Biochemist: Let's start with the two sequences. The target is a DUF4325 domain-containing protein from Clostridium bornimense: MVKLIVKNITGGNTSQDEATLLKQIIYENLEEYIELDFLGMDKIPSTFFFTLFSDLIYNKGRNFIIDKIKITNLKNPDAYNRMINGTNF
The binder is an antibody Fv, heavy chain then light chain, each numbered sequentially from its own first residue: VH: EVQLVESGGGLVQPGGSLRLSCVASGLTISKYSMSWVRQAPGKGLEWVSAILRSFGIKYYSDSVKGRFTISRDSSMNTLYLQMDSLRVEDTAVYFCARLALYYNYRLNVLHYAFDYWGQGTLVTVSS VL: QSVVTQPPSVSAAPGQKVTISCSGGSFDRPGFGVSWYQQLPGTAPKLLIYDNNKRPSGIPDRFSGSKSGTSATLDITGLQTGDEADYYCGTFGKPPSYWVFGGGTKLTVL

The two are predicted to dock like this:
Amino acid sequence: MVKLIVKNITGGNTSQDEATLLKQIIYENLEEYIELDFLGMDKIPSTFFFTLFSDLIYNKGRNFIIDKIKITNLKNPDAYNRMINGTNF
Amino acid sequence: EVQLVESGGGLVQPGGSLRLSCVASGLTISKYSMSWVRQAPGKGLEWVSAILRSFGIKYYSDSVKGRFTISRDSSMNTLYLQMDSLRVEDTAVYFCARLALYYNYRLNVLHYAFDYWGQGTLVTVSS
Amino acid sequence: QSVVTQPPSVSAAPGQKVTISCSGGSFDRPGFGVSWYQQLPGTAPKLLIYDNNKRPSGIPDRFSGSKSGTSATLDITGLQTGDEADYYCGTFGKPPSYWVFGGGTKLTVL
């Protein structure tokens, strides 16, 4: 399992450019199980998760992400859960 | 022993096209992220393009996006760079390189390095 | 590419020490390391340092690296004439770049 400390990768920023950077790193590590650790970050906008996962959802499906990626220390899990379960909120 | 051997460079006029090849031995090219890096005469290194090991996702520097296409042929163990709409500023030695990932499980830190390089092939774009 | 700054040149006599600095780019993030490359005249670059301070097999310990805050350094001790080369730092690029190199430092051994 590869643990990605999101704050250390994005500098705590949730802009679309930083989501694109994190997406590239996730793609480099998809042969492993991945933990995304949001420790030290505030609430994450739904647009960040959409930028991060939309292409992977389209190409591999939501179940692939659920199986491969574990989310930890997220202050607003409902935003992620709605996206990954097929709702926009 | 790992070897990367580039070919396909040459003289071409602006607006022309070239296809570069990089034949690998001692590694399976599809198991690694691979990259093209260029160096204009008397200048520093410039990253050009990468193809990821996972899903073959492709990245391009802004200077070449829309004009260059990276690809690979796993059966020939070869990396390609198709260069279209060439400009004088594309004049450079083009290196093929492997991007290696080093993960520190104790610190949870990812490090990337180009650990193998070809010797390069020269592309000259002039009238 | 994002700007990564290195001094354009350094020089010292055989047996002495030089330090080459690298700053800017994405290595201001704790999640990324810096790598260093040696390019001898007329040759391809060679990996010299990875993971900030680690040497590949075959690289002597007179080459050392460090990263602190937003800057990284390469130290070369016991300089030899064969160390005359261009030296580049590199790191994973911030968007829109995938990878970024410093501008390079020419080392002259007097």
Where does this starting design sit?

Structural biologist: In the model, the heavy chain covers one end of a target helix, around Q24, Y27 and E28, and the nearby L30, K60 and F64. Its CDR-H3 also reaches the target's first strand, at V2, K3 and L4. The light chain covers N8 to G11 and the helix residues E18, L21 and I25. Nothing here has been measured in a lab: the structures are computed, and each effect is judged by how a structure prediction model scores the interface. "The template" means the best design so far.

Biochemist: Real talk, is heavy L101→R in CDR-H3 bad news for binding?

Structural biologist: No, good news: predicted binding rises by a large margin, and this mutant becomes the template. Heavy L101 only grazes the target's N29. R101 hydrogen-bonds to N29 and forms a salt bridge with E32. The likely reason is charge, since a basic side chain suits this acidic end of the helix better than a greasy one.

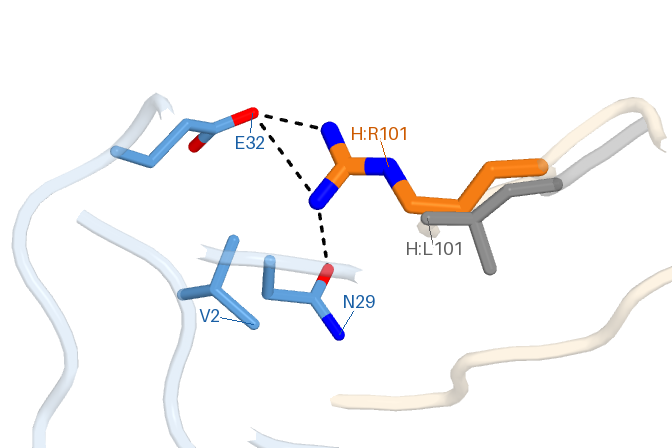
Heavy L101→R, with the old side chain in gray, the new one in orange and target residues V2, N29 and E32 in blue. The close-ups each come from a single predicted structure, whose polar contacts are dashed; only those that persist from model to model count as bonds in the text.

Biochemist: Now heavy V109→I, also in CDR-H3. Which should bind more tightly, the mutant or the template?

Structural biologist: Neither; they are predicted to be equivalent, so the template stays. Neither V109 nor I109 makes a steady contact with the target, so one extra carbon probably has nothing to act on.

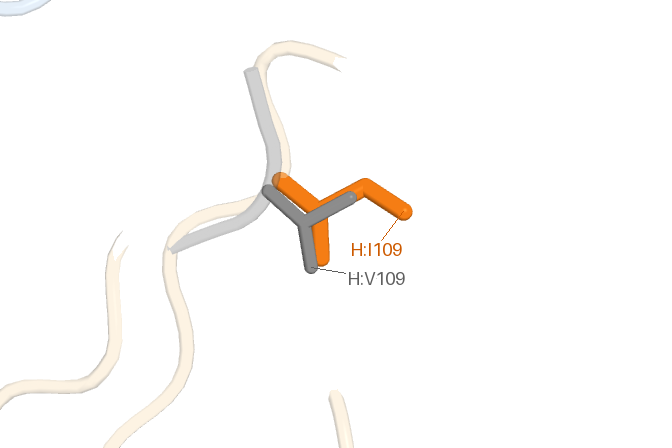
Heavy V109→I, with no target residue close enough to be drawn.

Biochemist: Is binding lost with heavy N108→Y, next door?

Structural biologist: No, the model expects a gain, a plain one, and the mutant is the new template. Heavy N108 lies against the target's K3. Y108 covers both K3 and I5, and its backbone pairs with that of I5. Heavy L107 and V109 now reach N8, while light F32 lets go of I9 and I25. A large aromatic ring probably offers this strand more surface than asparagine can.

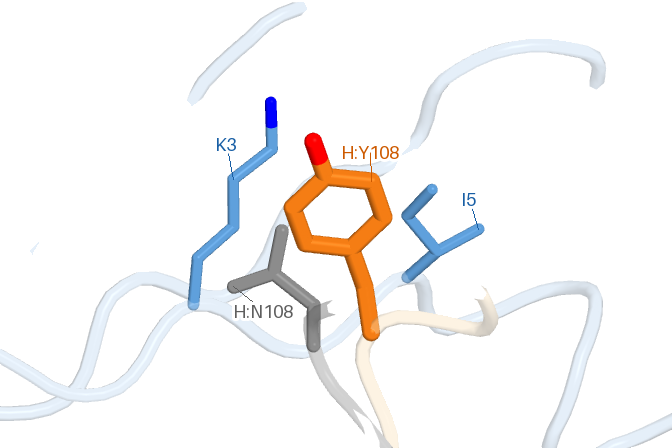
Heavy N108→Y beside target residues K3 and I5.

Biochemist: Over to the light chain. Does G31→W in CDR-L1 favour binding or disfavour it?

Structural biologist: It disfavours it, by prediction, and the template is kept. G31 pairs with the target's N8 backbone to backbone. W31 keeps that bond and adds packing against I9 and I25, yet neighbours lose out: heavy L110 leaves N29, light F92 leaves I25, and light G93 drops its backbone hydrogen bond to Q24. Tryptophan is perhaps too bulky for this spot.

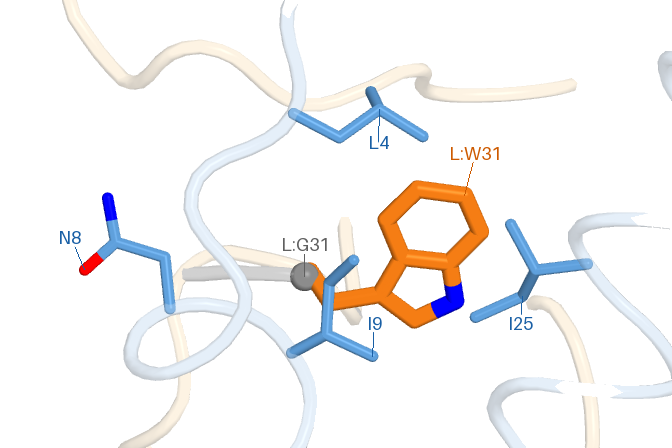
Light G31→W with target residues L4, N8, I9 and I25.

Biochemist: Back to CDR-H3 and heavy L110→I. Real talk, is that bad news?

Structural biologist: No, it's predicted to help, plainly, and it goes into the template. The contacts don't say why: L110 and I110 both pack against the target's V2, L4 and N29. The two side chains are equally greasy and differ only in branching, so a better fit in shape is possible but unproven.

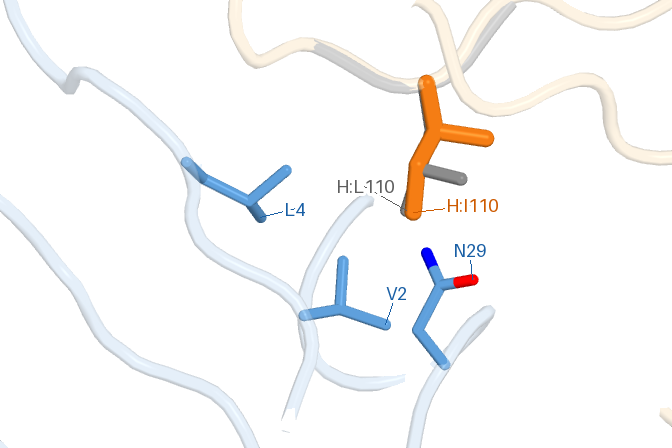
Heavy L110→I near target residues V2, L4 and N29.

Biochemist: Compare light F92→T, in CDR-L3, with the template. Which comes out as the tighter binder?

Structural biologist: Neither, according to the model, so the template stands. F92 packs against the target's Q24 and I25, whereas T92 hardly reaches L21 and Q24. Two salt bridges also vanish, heavy R101 with E32 and light K94 with E18. Those losses would suggest a weaker mutant, and the contacts don't explain why the prediction holds level.

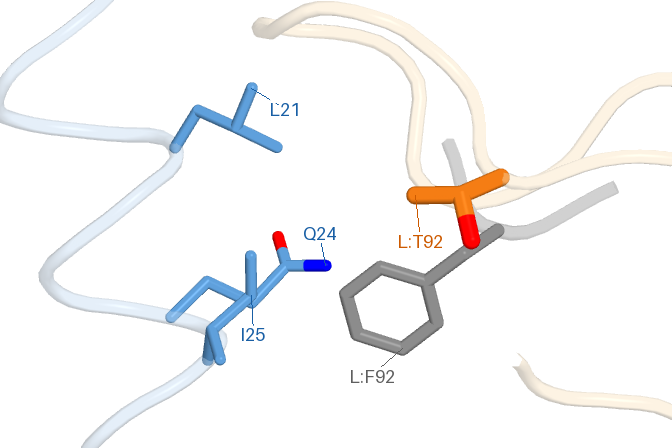
Light F92→T with target residues L21, Q24 and I25.

Biochemist: Is binding lost with heavy L52→M in CDR-H2?

Structural biologist: No, it's predicted to be preserved, with no change of template. L52 and M52 both pack against the target's Y27 and E28. Around them, heavy R53 gains a hydrogen bond to the backbone of E28 and F55 touches Y27, while R101 loses its salt bridge with E32. Methionine is similar to leucine in size and greasiness, which probably makes the swap easy to absorb.

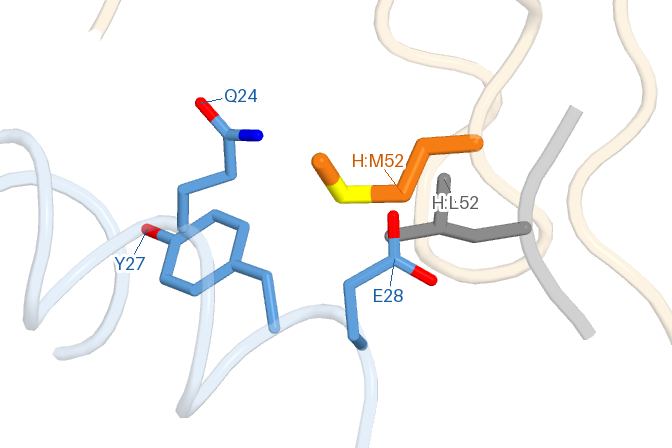
Heavy L52→M beside target residues Q24, Y27 and E28.

Biochemist: Light P30→N, in CDR-L1: does it favour binding or disfavour it?

Structural biologist: Disfavours it, the model says, and the template is unchanged. P30 packs against the target's N8. N30 does too, and adds a backbone-to-backbone hydrogen bond there. But light R29 loses its hydrogen bonds to the backbones of I9 and T10, and heavy R53 loses its salt bridge with E31. Proline is the stiffer residue, so the loop may be held less well without it.

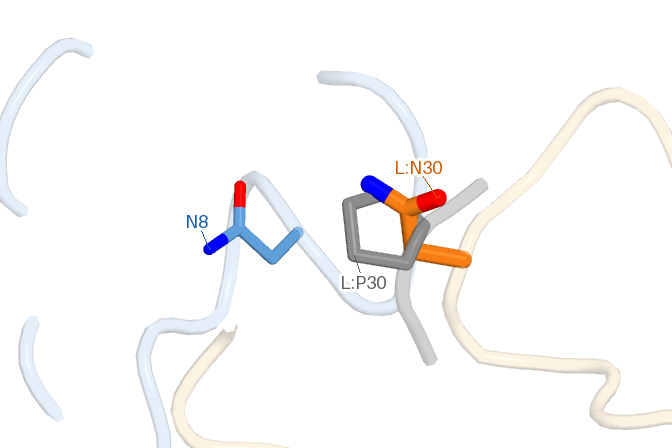
Light P30→N next to target residue N8.

Biochemist: Real talk, is heavy Y112→V in CDR-H3 bad news for binding?

Structural biologist: Yes, predicted binding suffers, and the template holds. Y112 packs against the target's E28 and hydrogen-bonds to N29; V112 just brushes E28. Heavy R101 picks up new contacts with E28, but heavy L52 loses its packing there, I110 leaves V2 and light F92 leaves Q24. Valine is smaller and has no hydroxyl, so it probably can't replace what tyrosine does.

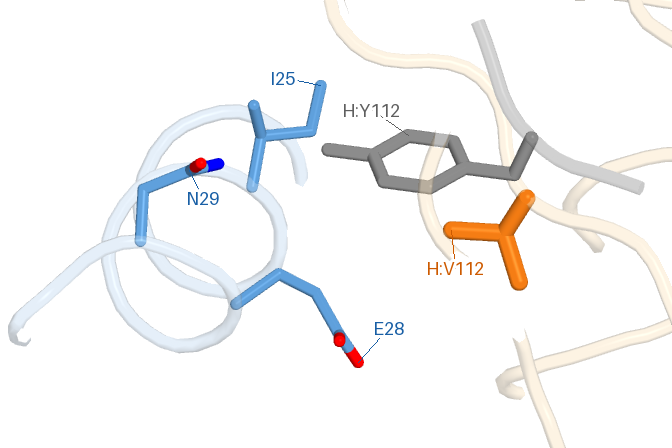
Heavy Y112→V with target residues I25, E28 and N29.

Biochemist: Set heavy S54→G, in CDR-H2, against the template. Which should bind more tightly?

Structural biologist: They look equivalent in the prediction, and the template stays put. S54 packs against the target's L30, while G54 has no side chain to do so and only skims E31. Heavy R53 gains a hydrogen bond to the backbone of E28 and a salt bridge with E32, though I110 loses N29. The serine's small contact probably contributes little.

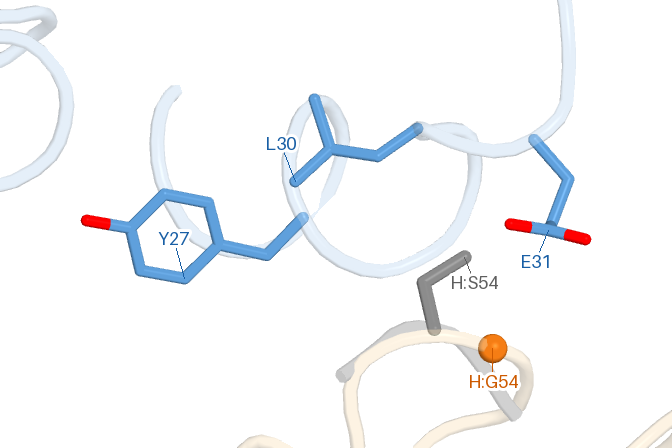
Heavy S54→G near target residues Y27, L30 and E31.

Biochemist: Is binding lost with heavy I57→M, also in CDR-H2?

Structural biologist: No, the model sees it as maintained, so the template carries on. Either residue packs against the target's Y27. One greasy side chain replaces another, which probably suits this aromatic neighbour equally well.

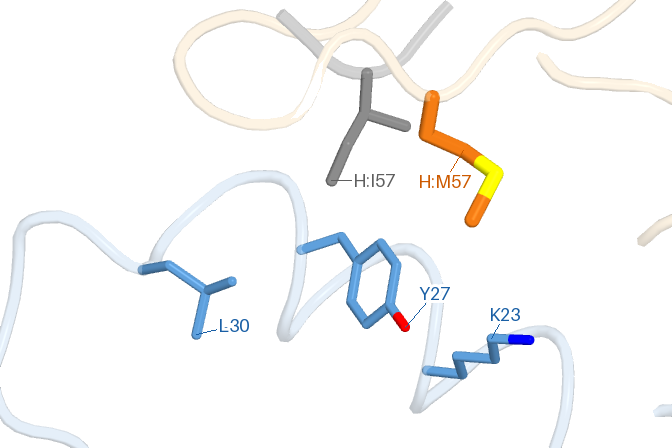
Heavy I57→M with target residues K23, Y27 and L30.

Biochemist: And heavy F55→Y, in the same loop? Does it favour binding or disfavour it?

Structural biologist: Neither, it seems from the prediction, and the template remains. F55 and Y55 both pack against the target's L30, K60 and F64. Heavy R53 merely trades its salt bridge with E31 for one with E32. The aromatic ring is kept, and the added hydroxyl finds no partner of its own.

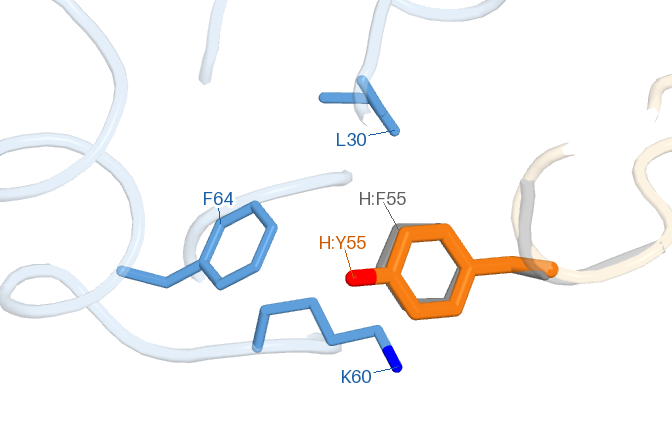
Heavy F55→Y against target residues L30, K60 and F64.

Biochemist: Heavy Y59→F, at the far end of CDR-H2, takes a hydroxyl away. Real talk, is that bad news?

Structural biologist: It's neutral news in the model, and the template is retained. The ring packs against the target's Q24 with or without the hydroxyl, which makes no hydrogen bond to the target in the template. That is probably why it can go.

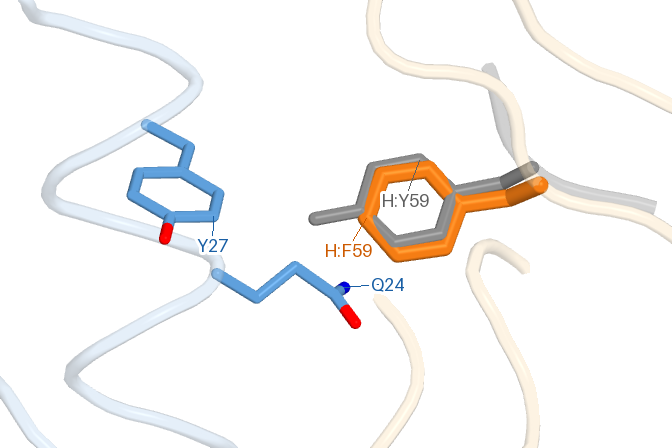
Heavy Y59→F beside target residues Q24 and Y27.

Biochemist: Heavy L107→D, in CDR-H3, is a bigger change of character. Mutant or template, which is predicted to be tighter?

Structural biologist: Neither; they come out level, and the template stays. Residue 107 meets the target through its own backbone, which hydrogen-bonds to N8 in both versions. The side chain isn't part of that contact, so even a switch from greasy to acidic probably matters little.

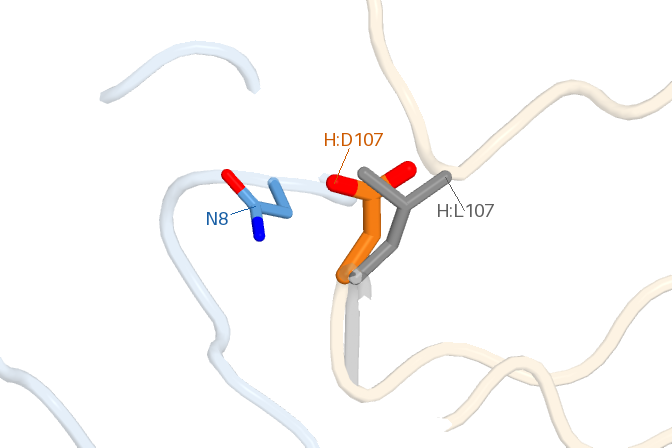
Heavy L107→D with target residue N8.

Biochemist: Is binding lost with heavy R53→K in CDR-H2?

Structural biologist: No, it's expected to hold steady, with the template as before. R53 packs against the target's E31 and forms a salt bridge with it. K53 keeps the salt bridge and adds a hydrogen bond to the backbone of E28. Both side chains are positively charged, which is probably what counts beside a glutamate.

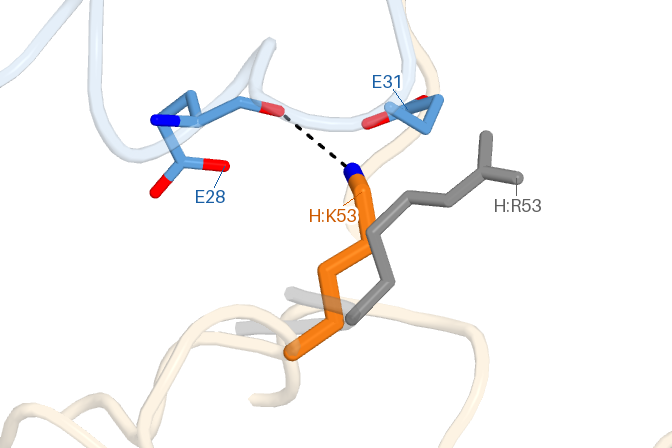
Heavy R53→K near target residues E28 and E31.

Biochemist: Does light F32→R, in CDR-L1, favour binding or disfavour it?

Structural biologist: Neither, as far as the model can tell, and the template is kept. F32 packs against the target's L21, which R32 scarcely meets. Heavy Y108 gains L4, but heavy R53 loses its salt bridge with E31, light K94 its own with E18, and I110 its packing on N29. The contacts alone would suggest a loss, so the level result is unexplained.

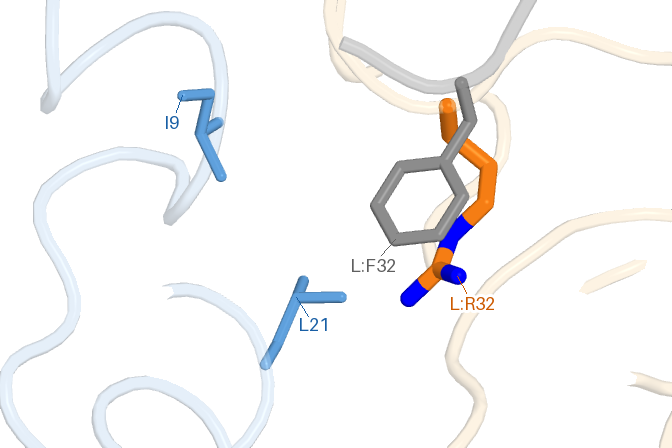
Light F32→R with target residues I9 and L21.

Biochemist: Back to heavy F55, this time F55→W. Real talk, bad news for binding?

Structural biologist: Neutral news again, by prediction, with no new template. W55 packs against the same target residues, L30, K60 and F64, and R53 again swaps E31 for E32. As with tyrosine, an aromatic ring is still there, and the extra size brings no new contact.

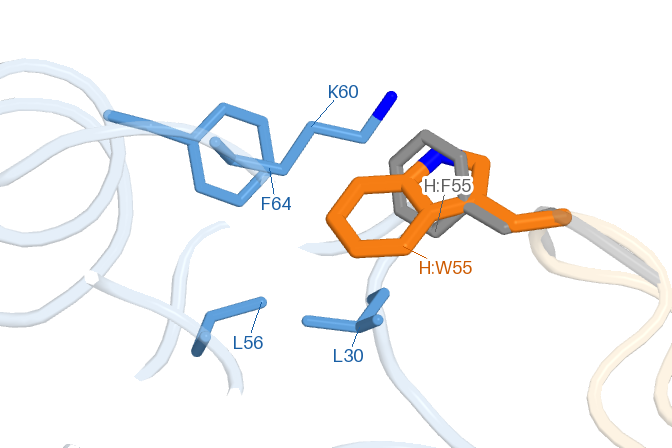
Heavy F55→W among target residues L30, L56, K60 and F64.

Biochemist: And light R29→T, in CDR-L1, against the template: which binds more tightly?

Structural biologist: Neither; the model rates them about equal, so the template stands. That is surprising. R29 hydrogen-bonds to the backbones of the target's I9 and T10, packs against T10 and G11, and forms a salt bridge with E18. T29 only packs against I9, though light F92 regains L21. The contacts don't explain the tie, but it does suggest that losing R29's hydrogen bonds isn't enough to account for the weaker P30→N mutant.

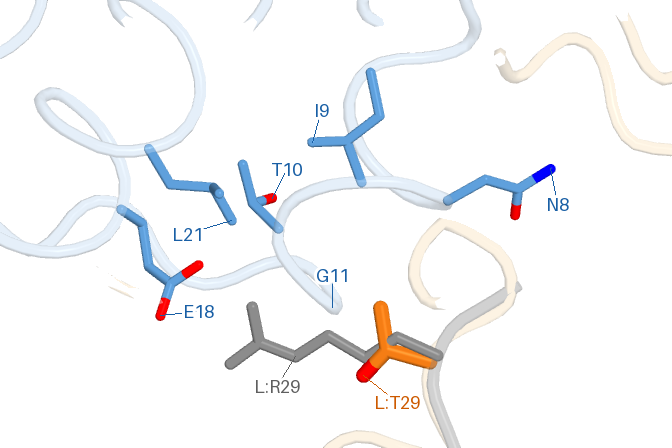
Light R29→T with target residues N8, I9, T10, G11, E18 and L21.

Biochemist: So which design ends up best?

Structural biologist: The template carrying heavy L101→R + N108→Y + L110→I. It is predicted to bind far better than the starting design, and its modelled interface is a confident one: VH: EVQLVESGGGLVQPGGSLRLSCVASGLTISKYSMSWVRQAPGKGLEWVSAILRSFGIKYYSDSVKGRFTISRDSSMNTLYLQMDSLRVEDTAVYFCARLARYYNYRLYVIHYAFDYWGQGTLVTVSS VL: QSVVTQPPSVSAAPGQKVTISCSGGSFDRPGFGVSWYQQLPGTAPKLLIYDNNKRPSGIPDRFSGSKSGTSATLDITGLQTGDEADYYCGTFGKPPSYWVFGGGTKLTVL

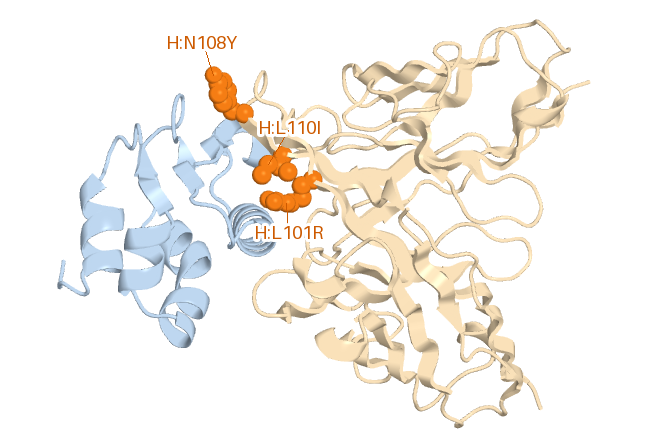
The whole final complex, with the target in pale blue, the binder in pale orange and the side chains that differ from the start as orange spheres.

Biochemist: What does this target want from a binder, then?

Structural biologist: The predictions favor basic side chains facing the acidic end of the helix. Arginine at heavy 101 gives the largest gain, and at heavy 53 arginine and lysine do equally well beside E31. Against the strand, they favor a large aromatic at heavy 108, over K3 and I5, and isoleucine at heavy 110, though why it beats leucine is unclear. Tyrosine belongs at heavy 112, by E28 and N29; valine there is a predicted loss. At heavy 55, any of the three aromatics tried serves against L30, K60 and F64.

Near N8, the thing to avoid is disturbing the light-chain loop: keep proline at 30 and glycine at 31, since asparagine and tryptophan there are each predicted to weaken binding. Light 29, 32 and 92 tolerate the single changes tried, despite lost contacts, but that doesn't show they could all change together. The broader lesson is that a contact in a model isn't proof of its importance, and only a binding experiment can settle which of these matter.